An arginine on a strand near the amino terminus of Prp, a ribosomal processing cysteine protease from Bacillota, offered its positive charge to a nanobody. The changes in binding that follow were predictions rather than measurements, as were the structures. Residues were numbered sequentially along each chain, not by an antibody scheme.

The target sequence was: MTRVTIFRQKGRIAGFSADGHTGFAEEGEDIVCSAVSAVTQTAVLGITEVLELPAAVEFDEARLYCMLEKGIAEAAWQKAELILETMAVGLRSIADSYGDYIKIIEREV

The starting nanobody, which served as the first reference, was: QVQLQESGGGLVQAGGSLRLSCAASGSISNIGEMGWYRQAPGKQREFVAISPFKRTVYAGSVKGRFTISRDNAKNTVYLQMNSLEPEDTAVYYCNVFANSRDYWGQGTQVTVSA

The two are predicted to dock like this:
């Protein structure tokens, strides 16, 4: 199961982490794992490559962490929020169909 | 598969400090996030601090007073709790996400007297 944690500051999405494998199928054939990876990695690229915003990013084979840095201007923060909320909606849609393989939790930080 | 052993709880006066530790043992091929949660009587379990990778994330109520750290060589996570307040009184639980699964400790009591 993949555990996704959504980090919020005063209700505003500020980042996320994703940890573990979905276990839906064998590695290389796991369409649920591929969907989660595509949605989360696209969100990170939207922030770092499209918006060119500073973010703390860590990753390895089974994990991804992304957190917006402090000091980002409000207008830019709002664009990053849109990307991250879109990601969260996509992940919840996956979880609705594959709830045994992905768990989404929220943390006020 | 994975066993968690918590220690370091106890009774302390307000303003005091405690250090909790949680050691993970057993069949560990992949440790992800390690963290601390707490549950006060009559309340829901709440997030205290987590360490995804080498990063640290804190609940707002403990930020600046509590510090999470890890010793990856010992598969151990720590919680340094400073400037303790009576409102910090709770059972503190270690959580480890390993082998794509959640593991929980048995809990350790922390009691902060006025």
């Amino acid at each position: 199961m993949t555990r996704v944690t959504i980090f919020r500051q005063k209700g505003r999405i500020a980042g996320f982490s994703a940890d573990g494998h979905t276990g839906f199928a064998e590695e290389g054939e796991d369409i649920v794992c591929s969907a989660v990876s595509a949605v989360t990695q696209t969100a990170v690229l939207g922030i770092t490559e499209v918006l060119e915003l500073p973010a703390a990013v860590e990753f390895d084979e089974a994990r991804l962490y992304c957190m917006l840095e402090k000091g980002i201007a409000e207008a830019a923060w709002q664009k990053a929020e849109l990307i991250l909320e879109t990601m969260a909606v996509g992940l919840r849609s996956i979880a609705d169909s594959y709830g045994d393989y992905i768990k989404i939790i929220e943390r006020e930080v | 598969q994975v066993q968690l052993q918590e220690s370091g709880g106890g009774l302390v006066q307000a303003g005091g400090s405690l250090r909790l530790s949680c050691a993970a043992s057993g069949s560990i091929s992949n440790i992800g996030e390690m963290g601390w949660y707490r549950q006060a009587p009559g309340k829901q379990r709440e997030f205290v601090a987590i360490s995804p990778f080498k990063r640290t994330v804190y609940a707002g109520s403990v930020k600046g007073r509590f510090t999470i750290s890890r010793d990856n060589a010992k598969n151990t996570v720590y919680l340094q709790m400073n400037s303790l307040e009576p409102e910090d009184t709770a059972v503190y639980y270690c959580n480890v996400f390993a082998n794509s699964r959640d593991y929980w400790g048995q809990g350790t009591q922390v009691t902060v007297s006025a």

The arginine, target Arg3, formed salt bridges with nanobody Glu33 in CDR1 and Asp102 in CDR3. The nanobody's CDR2 lay across target Phe7, Glu58 and Tyr65, while its framework residues Tyr37 and Phe47 rested against target Arg107. Each mutant was built on the reference, the best design so far, and compared with it.

The first mutant had glutamine in place of Glu33, glycine in place of Phe53 and glutamate in place of Arg55, and it ranked lower. In CDR2, Phe53 had covered target residues from Glu58 to Tyr65, and Arg55 had paired with target Glu58. Glycine removed the ring, glutamate reversed a charge, and glutamine neutralized a partner of target Arg3. The mutant could not be placed reliably on the target, so its contacts were unknown.

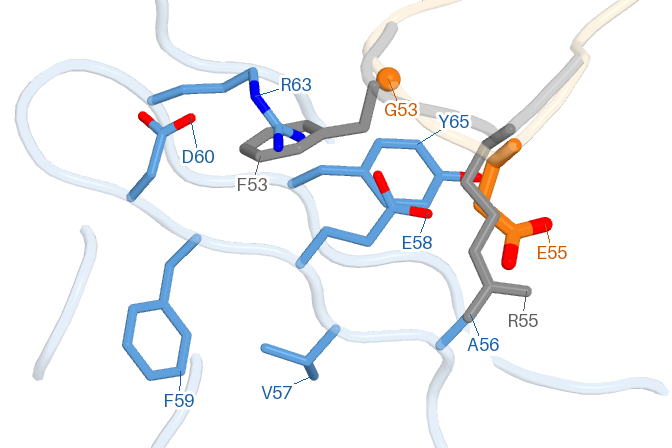
Glycine in place of Phe53 and glutamate in place of Arg55 near target Glu58 and Tyr65, with old side chains gray, new ones orange and target residues blue. Throughout, dashed lines are the polar contacts of just the one model drawn; the text goes by what most predictions agree on, which may be fewer bonds.

With leucine in place of Gly32, tyrosine in place of Phe53 and glutamate in place of Asp102, predicted affinity fell sharply. Gly32 in CDR1 had only grazed target Asp19 and Arg63, and Asp102 had reached target Lys103 as well as Arg3. Leucine may have crowded the loop, or the longer acid may have missed its partners, but no dependable model emerged to test either idea.

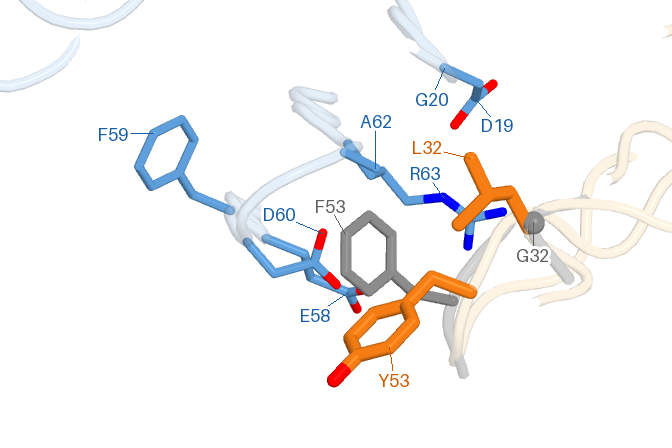
Tyrosine in place of Phe53 and leucine in place of Gly32, with target Asp19, Glu58 and Arg63.

A mutant carrying threonine in place of Gly32, phenylalanine in place of Asn95 and alanine in place of Ser100 scored far below the reference. In CDR3, Asn95 had hydrogen-bonded to target Arg3, and Ser100 to the backbone of target His21. Neither replacement side chain could form such a bond, a plausible cost, although the new binding geometry was uncertain.

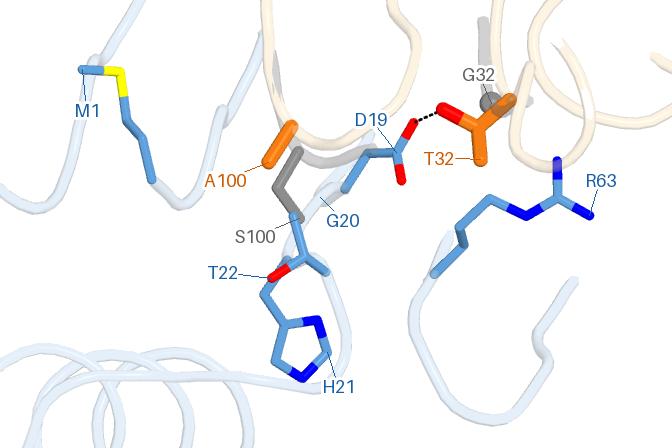
Alanine in place of Ser100 and threonine in place of Gly32, with target Asp19, His21 and Arg63.

Methionine in place of Val57, together with valine in place of Phe97, reduced predicted binding. Val57 in CDR2 had nestled against target Phe7 and Val109, while the ring of Phe97 in CDR3 had lain against target Arg3 and Asp19. Both positions stayed hydrophobic, which suggested that shape also mattered, but the complex was too uncertain to show where.

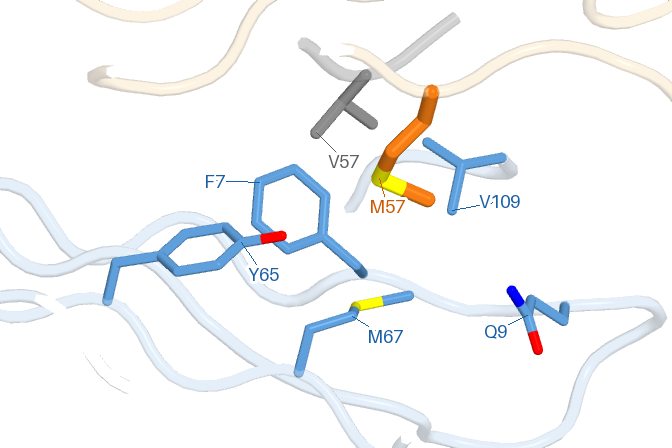
Methionine in place of Val57, with target Phe7, Tyr65 and Val109.

The next mutant combined histidine in place of Phe53, glycine in place of Arg55 and tyrosine in place of Phe97. It was predicted to bind much more weakly. Both rings became more polar, and glycine could preserve neither the salt bridge of Arg55 to target Glu58 nor its contact with target Tyr65. Without a trustworthy structure, these effects could not be separated.

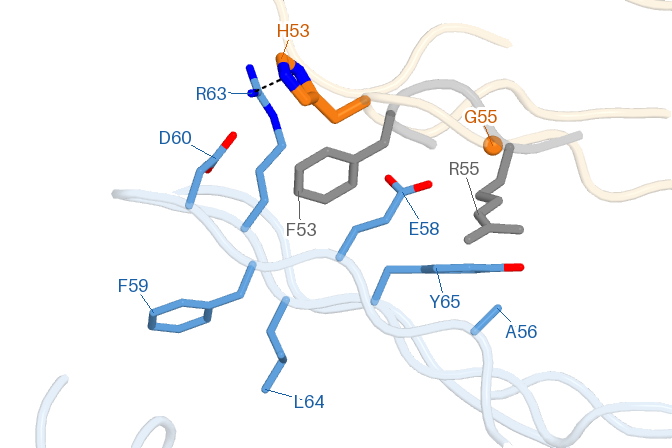
Histidine in place of Phe53 and glycine in place of Arg55, with target Glu58, Arg63 and Tyr65.

Glycine in place of both Phe53 and Arg55 ranked far lower. This stripped away large side chains that had covered target Glu58 and Tyr65, and no clear binding mode remained. Lost surface and a floppier CDR2 were both reasonable explanations.

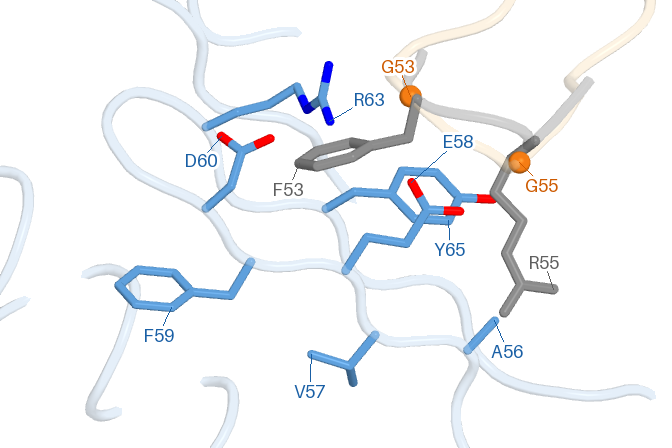
Glycine in place of Phe53 and Arg55, with target Glu58, Asp60 and Tyr65.

With valine in place of Pro52 and histidine in place of Asp102, predicted binding was greatly reduced. Pro52 in CDR2 had touched target Tyr65, and valine kept that position nonpolar. Histidine, however, had no negative charge to offer target Arg3 and Lys103. The mutant's position on the target was unresolved, and either mutation could have contributed.

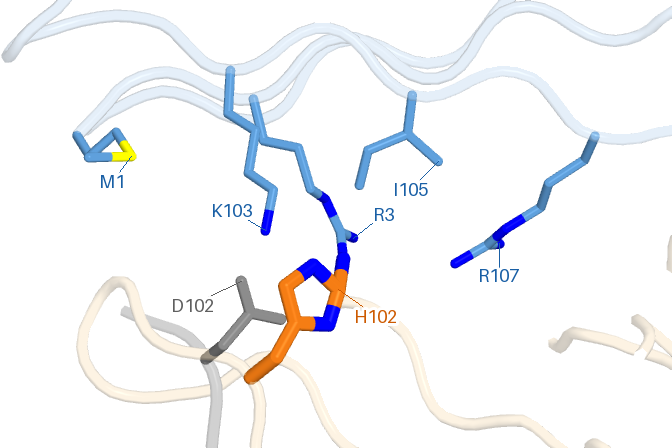
Histidine in place of Asp102, with target Arg3 and Lys103.

Valine in place of Glu33, threonine in place of Ile50 and asparagine in place of Asp102 gave a mutant that scored far below the reference. It had lost the acids that paired with target Arg3, and it had a polar group where Ile50 in CDR2 had met target Phe7. Its own contacts could not be established.

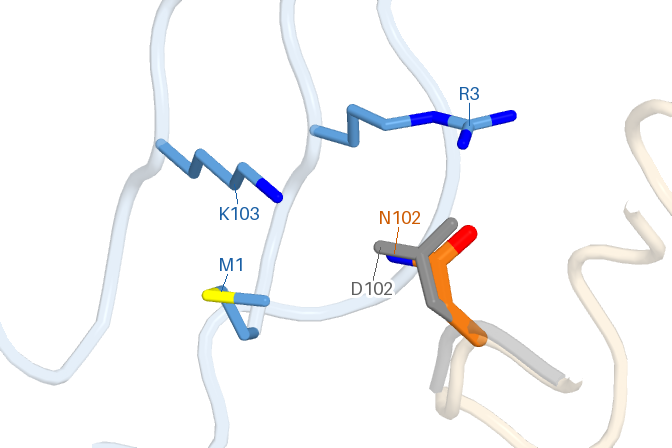
Asparagine in place of Asp102, laid onto the reference pose near target Arg3 and Lys103.

When glutamine in place of Asp102 was the only mutation, predicted affinity fell steeply. Here the loss could be assigned to one position. An amide can form hydrogen bonds but cannot balance the charges of target Arg3 and Lys103, so the salt bridges probably mattered. No reliable complex was obtained.

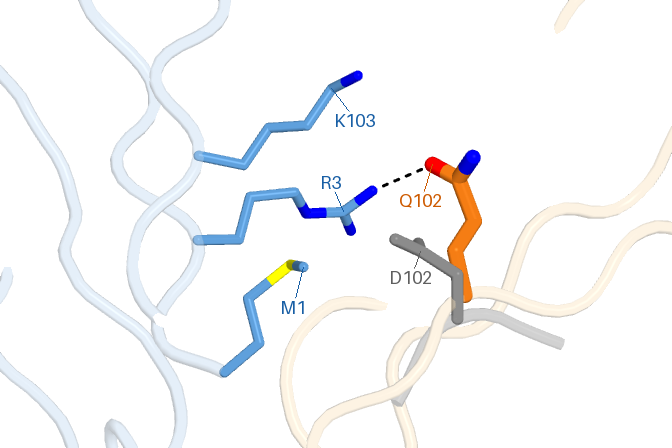
Glutamine in place of Asp102, with target Met1, Arg3 and Lys103.

Tyrosine in place of Asp102 was predicted to bind more weakly. An aromatic ring can lie against arginine or lysine, but it was apparently no substitute for the carboxylate beside target Arg3 and Lys103. The model was too doubtful to explain why the loss was milder than with glutamine.

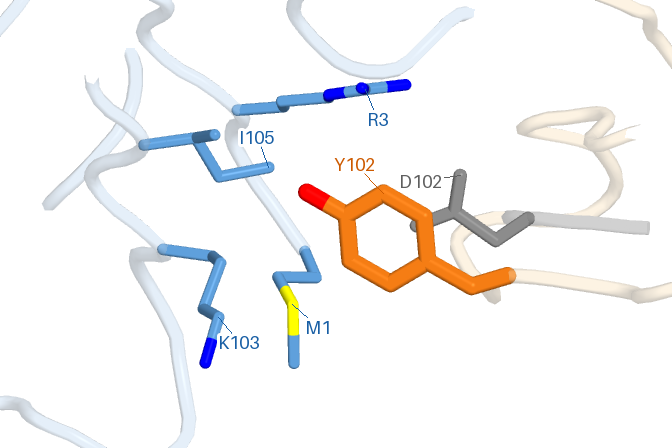
Tyrosine in place of Asp102, with target Arg3, Lys103 and Ile105.

A mutant with serine in place of Glu33, glutamate in place of Arg55 and proline in place of Tyr58 ranked higher and became the reference. Ser33 exchanged the salt bridge to target Arg3 for a hydrogen bond and kept the backbone bond to target Asp19. Glu55 still lay against target Glu58 and Tyr65, although it now faced a like charge. In CDR2, Pro58 made only glancing contact with the target, as the tyrosine had.

Elsewhere, nanobody Pro52 reached target Ser17, nanobody Val57 reached target Met67, and nanobody Gly60 formed a backbone-to-backbone hydrogen bond with target Glu108. Nanobody Phe53 drew away from target Phe59 and Asp60. A reseating of CDR2 may have outweighed the lost salt bridges, though no single mutation could be credited. Glu55 had also appeared in the first mutant, which showed how little a combined result could say about one of its parts.

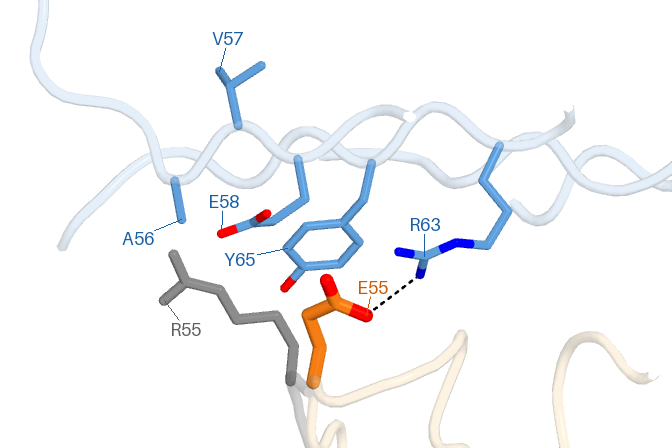
Glutamate in place of Arg55, with target Glu58, Arg63 and Tyr65.

Tryptophan in place of Asp102 scored far below the new reference. The aspartate had still been paired with target Arg3 and Lys103, and a bulky neutral ring could not replace that attraction. The mutant had no well-defined placement on the target.

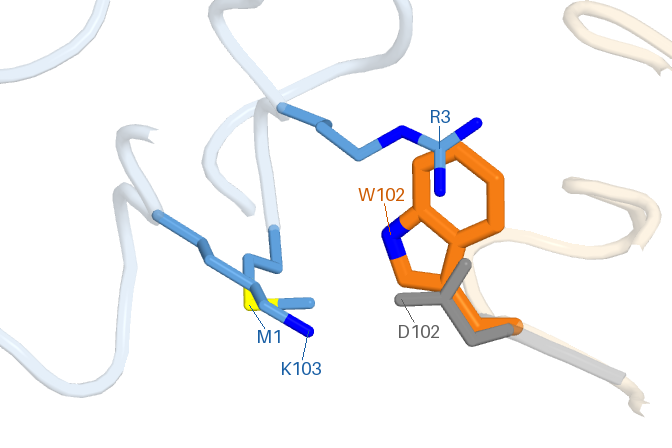
Tryptophan in place of Asp102, laid onto the reference pose near target Arg3 and Lys103.

With arginine in place of Asn30 and isoleucine in place of Pro52, predicted affinity rose, and both mutations were carried forward. Asn30 in CDR1 had merely brushed target Ala62, whereas the longer Arg30 formed a salt bridge with target Asp60, despite lying near target Arg63. Ile52 kept the contact with target Tyr65 but not with Ser17.

Nanobody Gly32 gained a backbone hydrogen bond to target Arg63, and nanobody Phe53 regained target Phe59 and Asp60. In exchange, nanobody Ser33 lost its bond to target Asp19, nanobody Phe47 left target Val109, and nanobody Lys54 lost a salt bridge to target Glu58. A closer grip around target Asp60 and Arg63 was a plausible source of the gain.

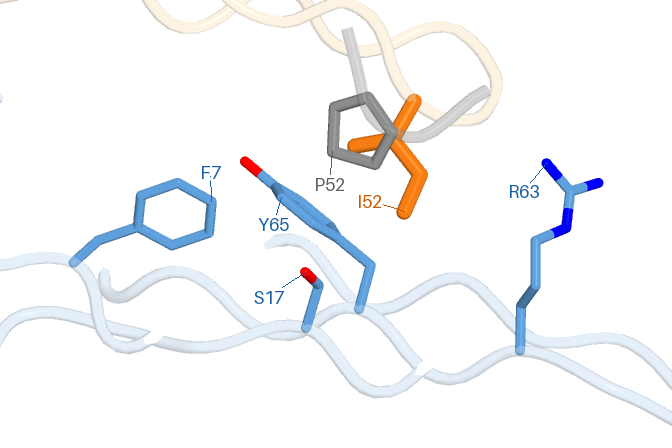
Isoleucine in place of Pro52, with target Phe7, Ser17 and Tyr65.

Arginine in place of Asp102 was predicted to bind far more weakly. It put a positive charge where a negative one had met target Arg3 and Lys103, so repulsion probably added to the loss of the salt bridges. The complex could not be modelled with confidence.

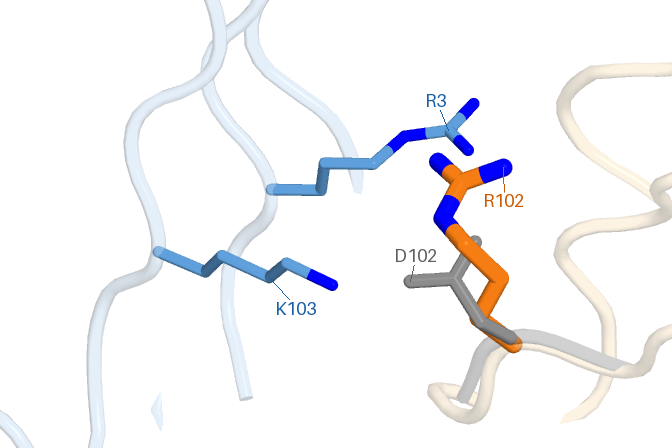
Arginine in place of Asp102, laid onto the reference pose near target Arg3 and Lys103.

Isoleucine in place of Val57 and phenylalanine in place of Ala59 together ranked far lower. Ile57 touched the same target residues as the valine had: Phe7, Tyr65, Met67 and Val109. Its CDR2 neighbor Phe59 pressed against target Glu108, which the alanine had only skimmed. However, nanobody Ile50 lost contact with target Phe7, and the backbone bond from nanobody Gly60 to target Glu108 disappeared. The added bulk may have wedged this edge of the interface open.

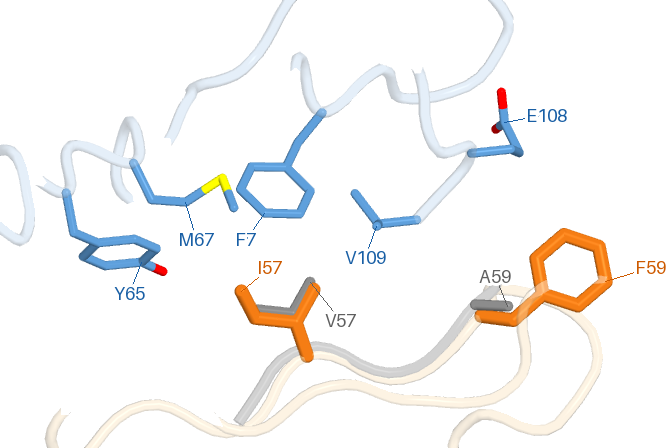
Isoleucine in place of Val57 and phenylalanine in place of Ala59, with target Phe7, Met67 and Glu108.

With leucine in place of both Ile31 and Phe53, predicted binding was reduced. Position 31 in CDR1 was at the fringe of target Arg63 before and after. Leu53 kept most of the phenylalanine's neighbors but no longer reached target Tyr65. Nanobody Gly32 also lost its bond to target Arg63, while nanobody Glu55 moved against target Glu58. A flat ring seemed to span this surface better, although the mutation at position 31 could have shared in the loss.

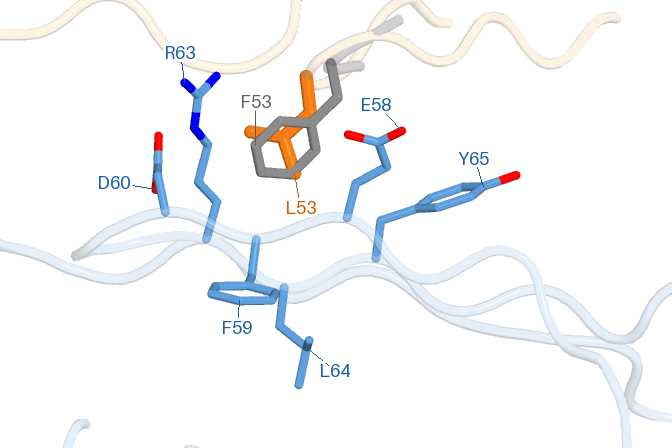
Leucine in place of Phe53, with target Glu58, Arg63 and Tyr65.

Another mutant had valine in place of Phe53, tryptophan in place of Lys54 and proline in place of Asn95, and its predicted affinity fell sharply. Valine shrank a broad CDR2 contact, tryptophan removed a positive charge beside target Glu58, and proline could not reproduce the hydrogen bond from Asn95 to target Arg3. No convincing arrangement of the complex was found.

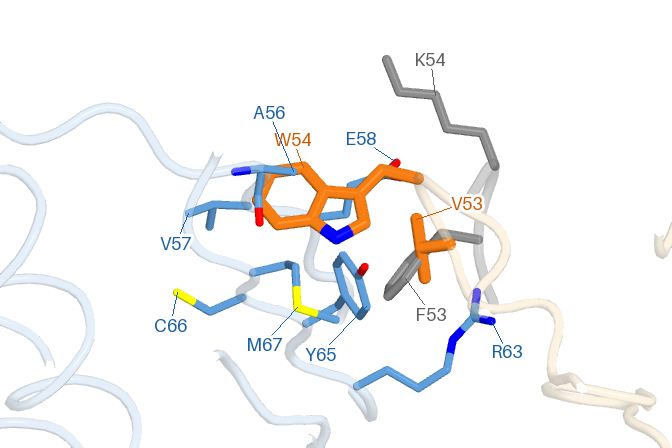
Tryptophan in place of Lys54 and valine in place of Phe53, laid onto the reference pose near target Glu58, Arg63 and Tyr65.

Valine in place of Ile50, on its own, scored above the reference and was kept. Both side chains rested against target Phe7, so the contacts did not explain the gain. Shortening the side chain by one carbon may have eased the fit while preserving its nonpolar character.

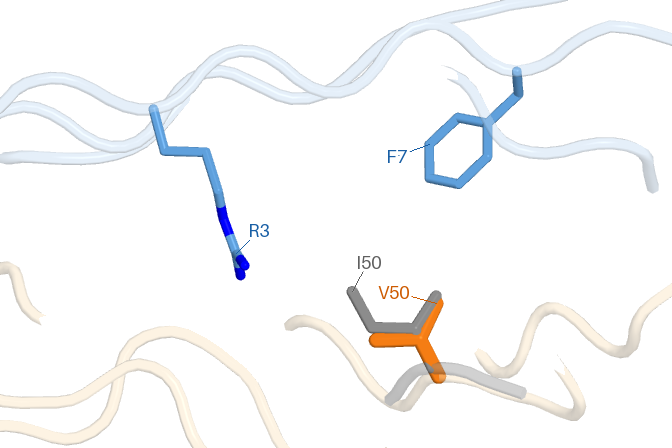
Valine in place of Ile50, with target Arg3 and Phe7.

This mutant was the best design overall, and it was predicted to bind far more tightly than the starting nanobody. It carried Arg30, Ser33, Val50, Ile52, Glu55 and Pro58.

Its sequence was: QVQLQESGGGLVQAGGSLRLSCAASGSISRIGSMGWYRQAPGKQREFVAVSIFKETVPAGSVKGRFTISRDNAKNTVYLQMNSLEPEDTAVYYCNVFANSRDYWGQGTQVTVSA

In its confidently modelled interface, nanobody Arg30 paired with target Asp19 instead of Asp60 and hydrogen-bonded to the backbone of target Gly20, as did nanobody Ser100. Nanobody Asp102 kept its salt bridge to target Arg3, though no longer to Lys103.

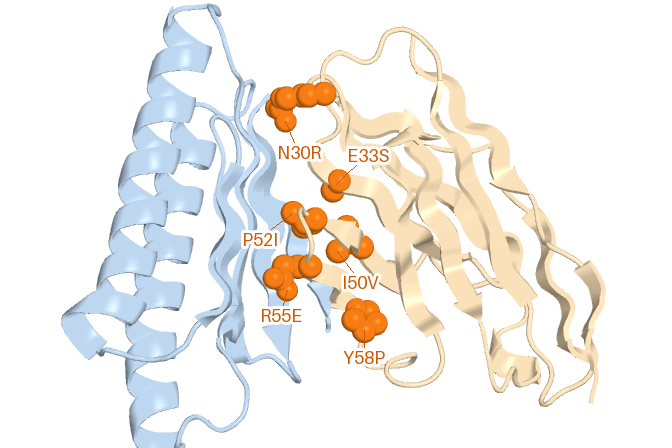
The final complex, with the target pale blue, the nanobody pale orange and side chains that differ from the start shown as orange spheres.

The predictions favored, most clearly, aspartate at nanobody position 102 opposite target Arg3, since neutral, aromatic and positive replacements each ranked lower on their own. Around that arginine, serine at 33 sufficed as a hydrogen-bond partner, and phenylalanine at 97 supplied a flat surface. On the target's Phe7, Tyr65 and Met67 patch, the predictions favored compact nonpolar side chains from the nanobody: valine at 50 and 57, with isoleucine at 52. The best design also kept phenylalanine at 53 across target Glu58 to Tyr65, an arginine at 30 within reach of target acids, and framework Tyr37 and Phe47 against target Arg107. The changes to avoid were removing the charge at 102 and, on the weaker evidence of combined mutations, replacing the ring at 53 or adding bulk at 32, 57 and 59. Like charges at 55 and target Glu58 were tolerated, so the fit of the whole loop appeared to matter more there than a salt bridge.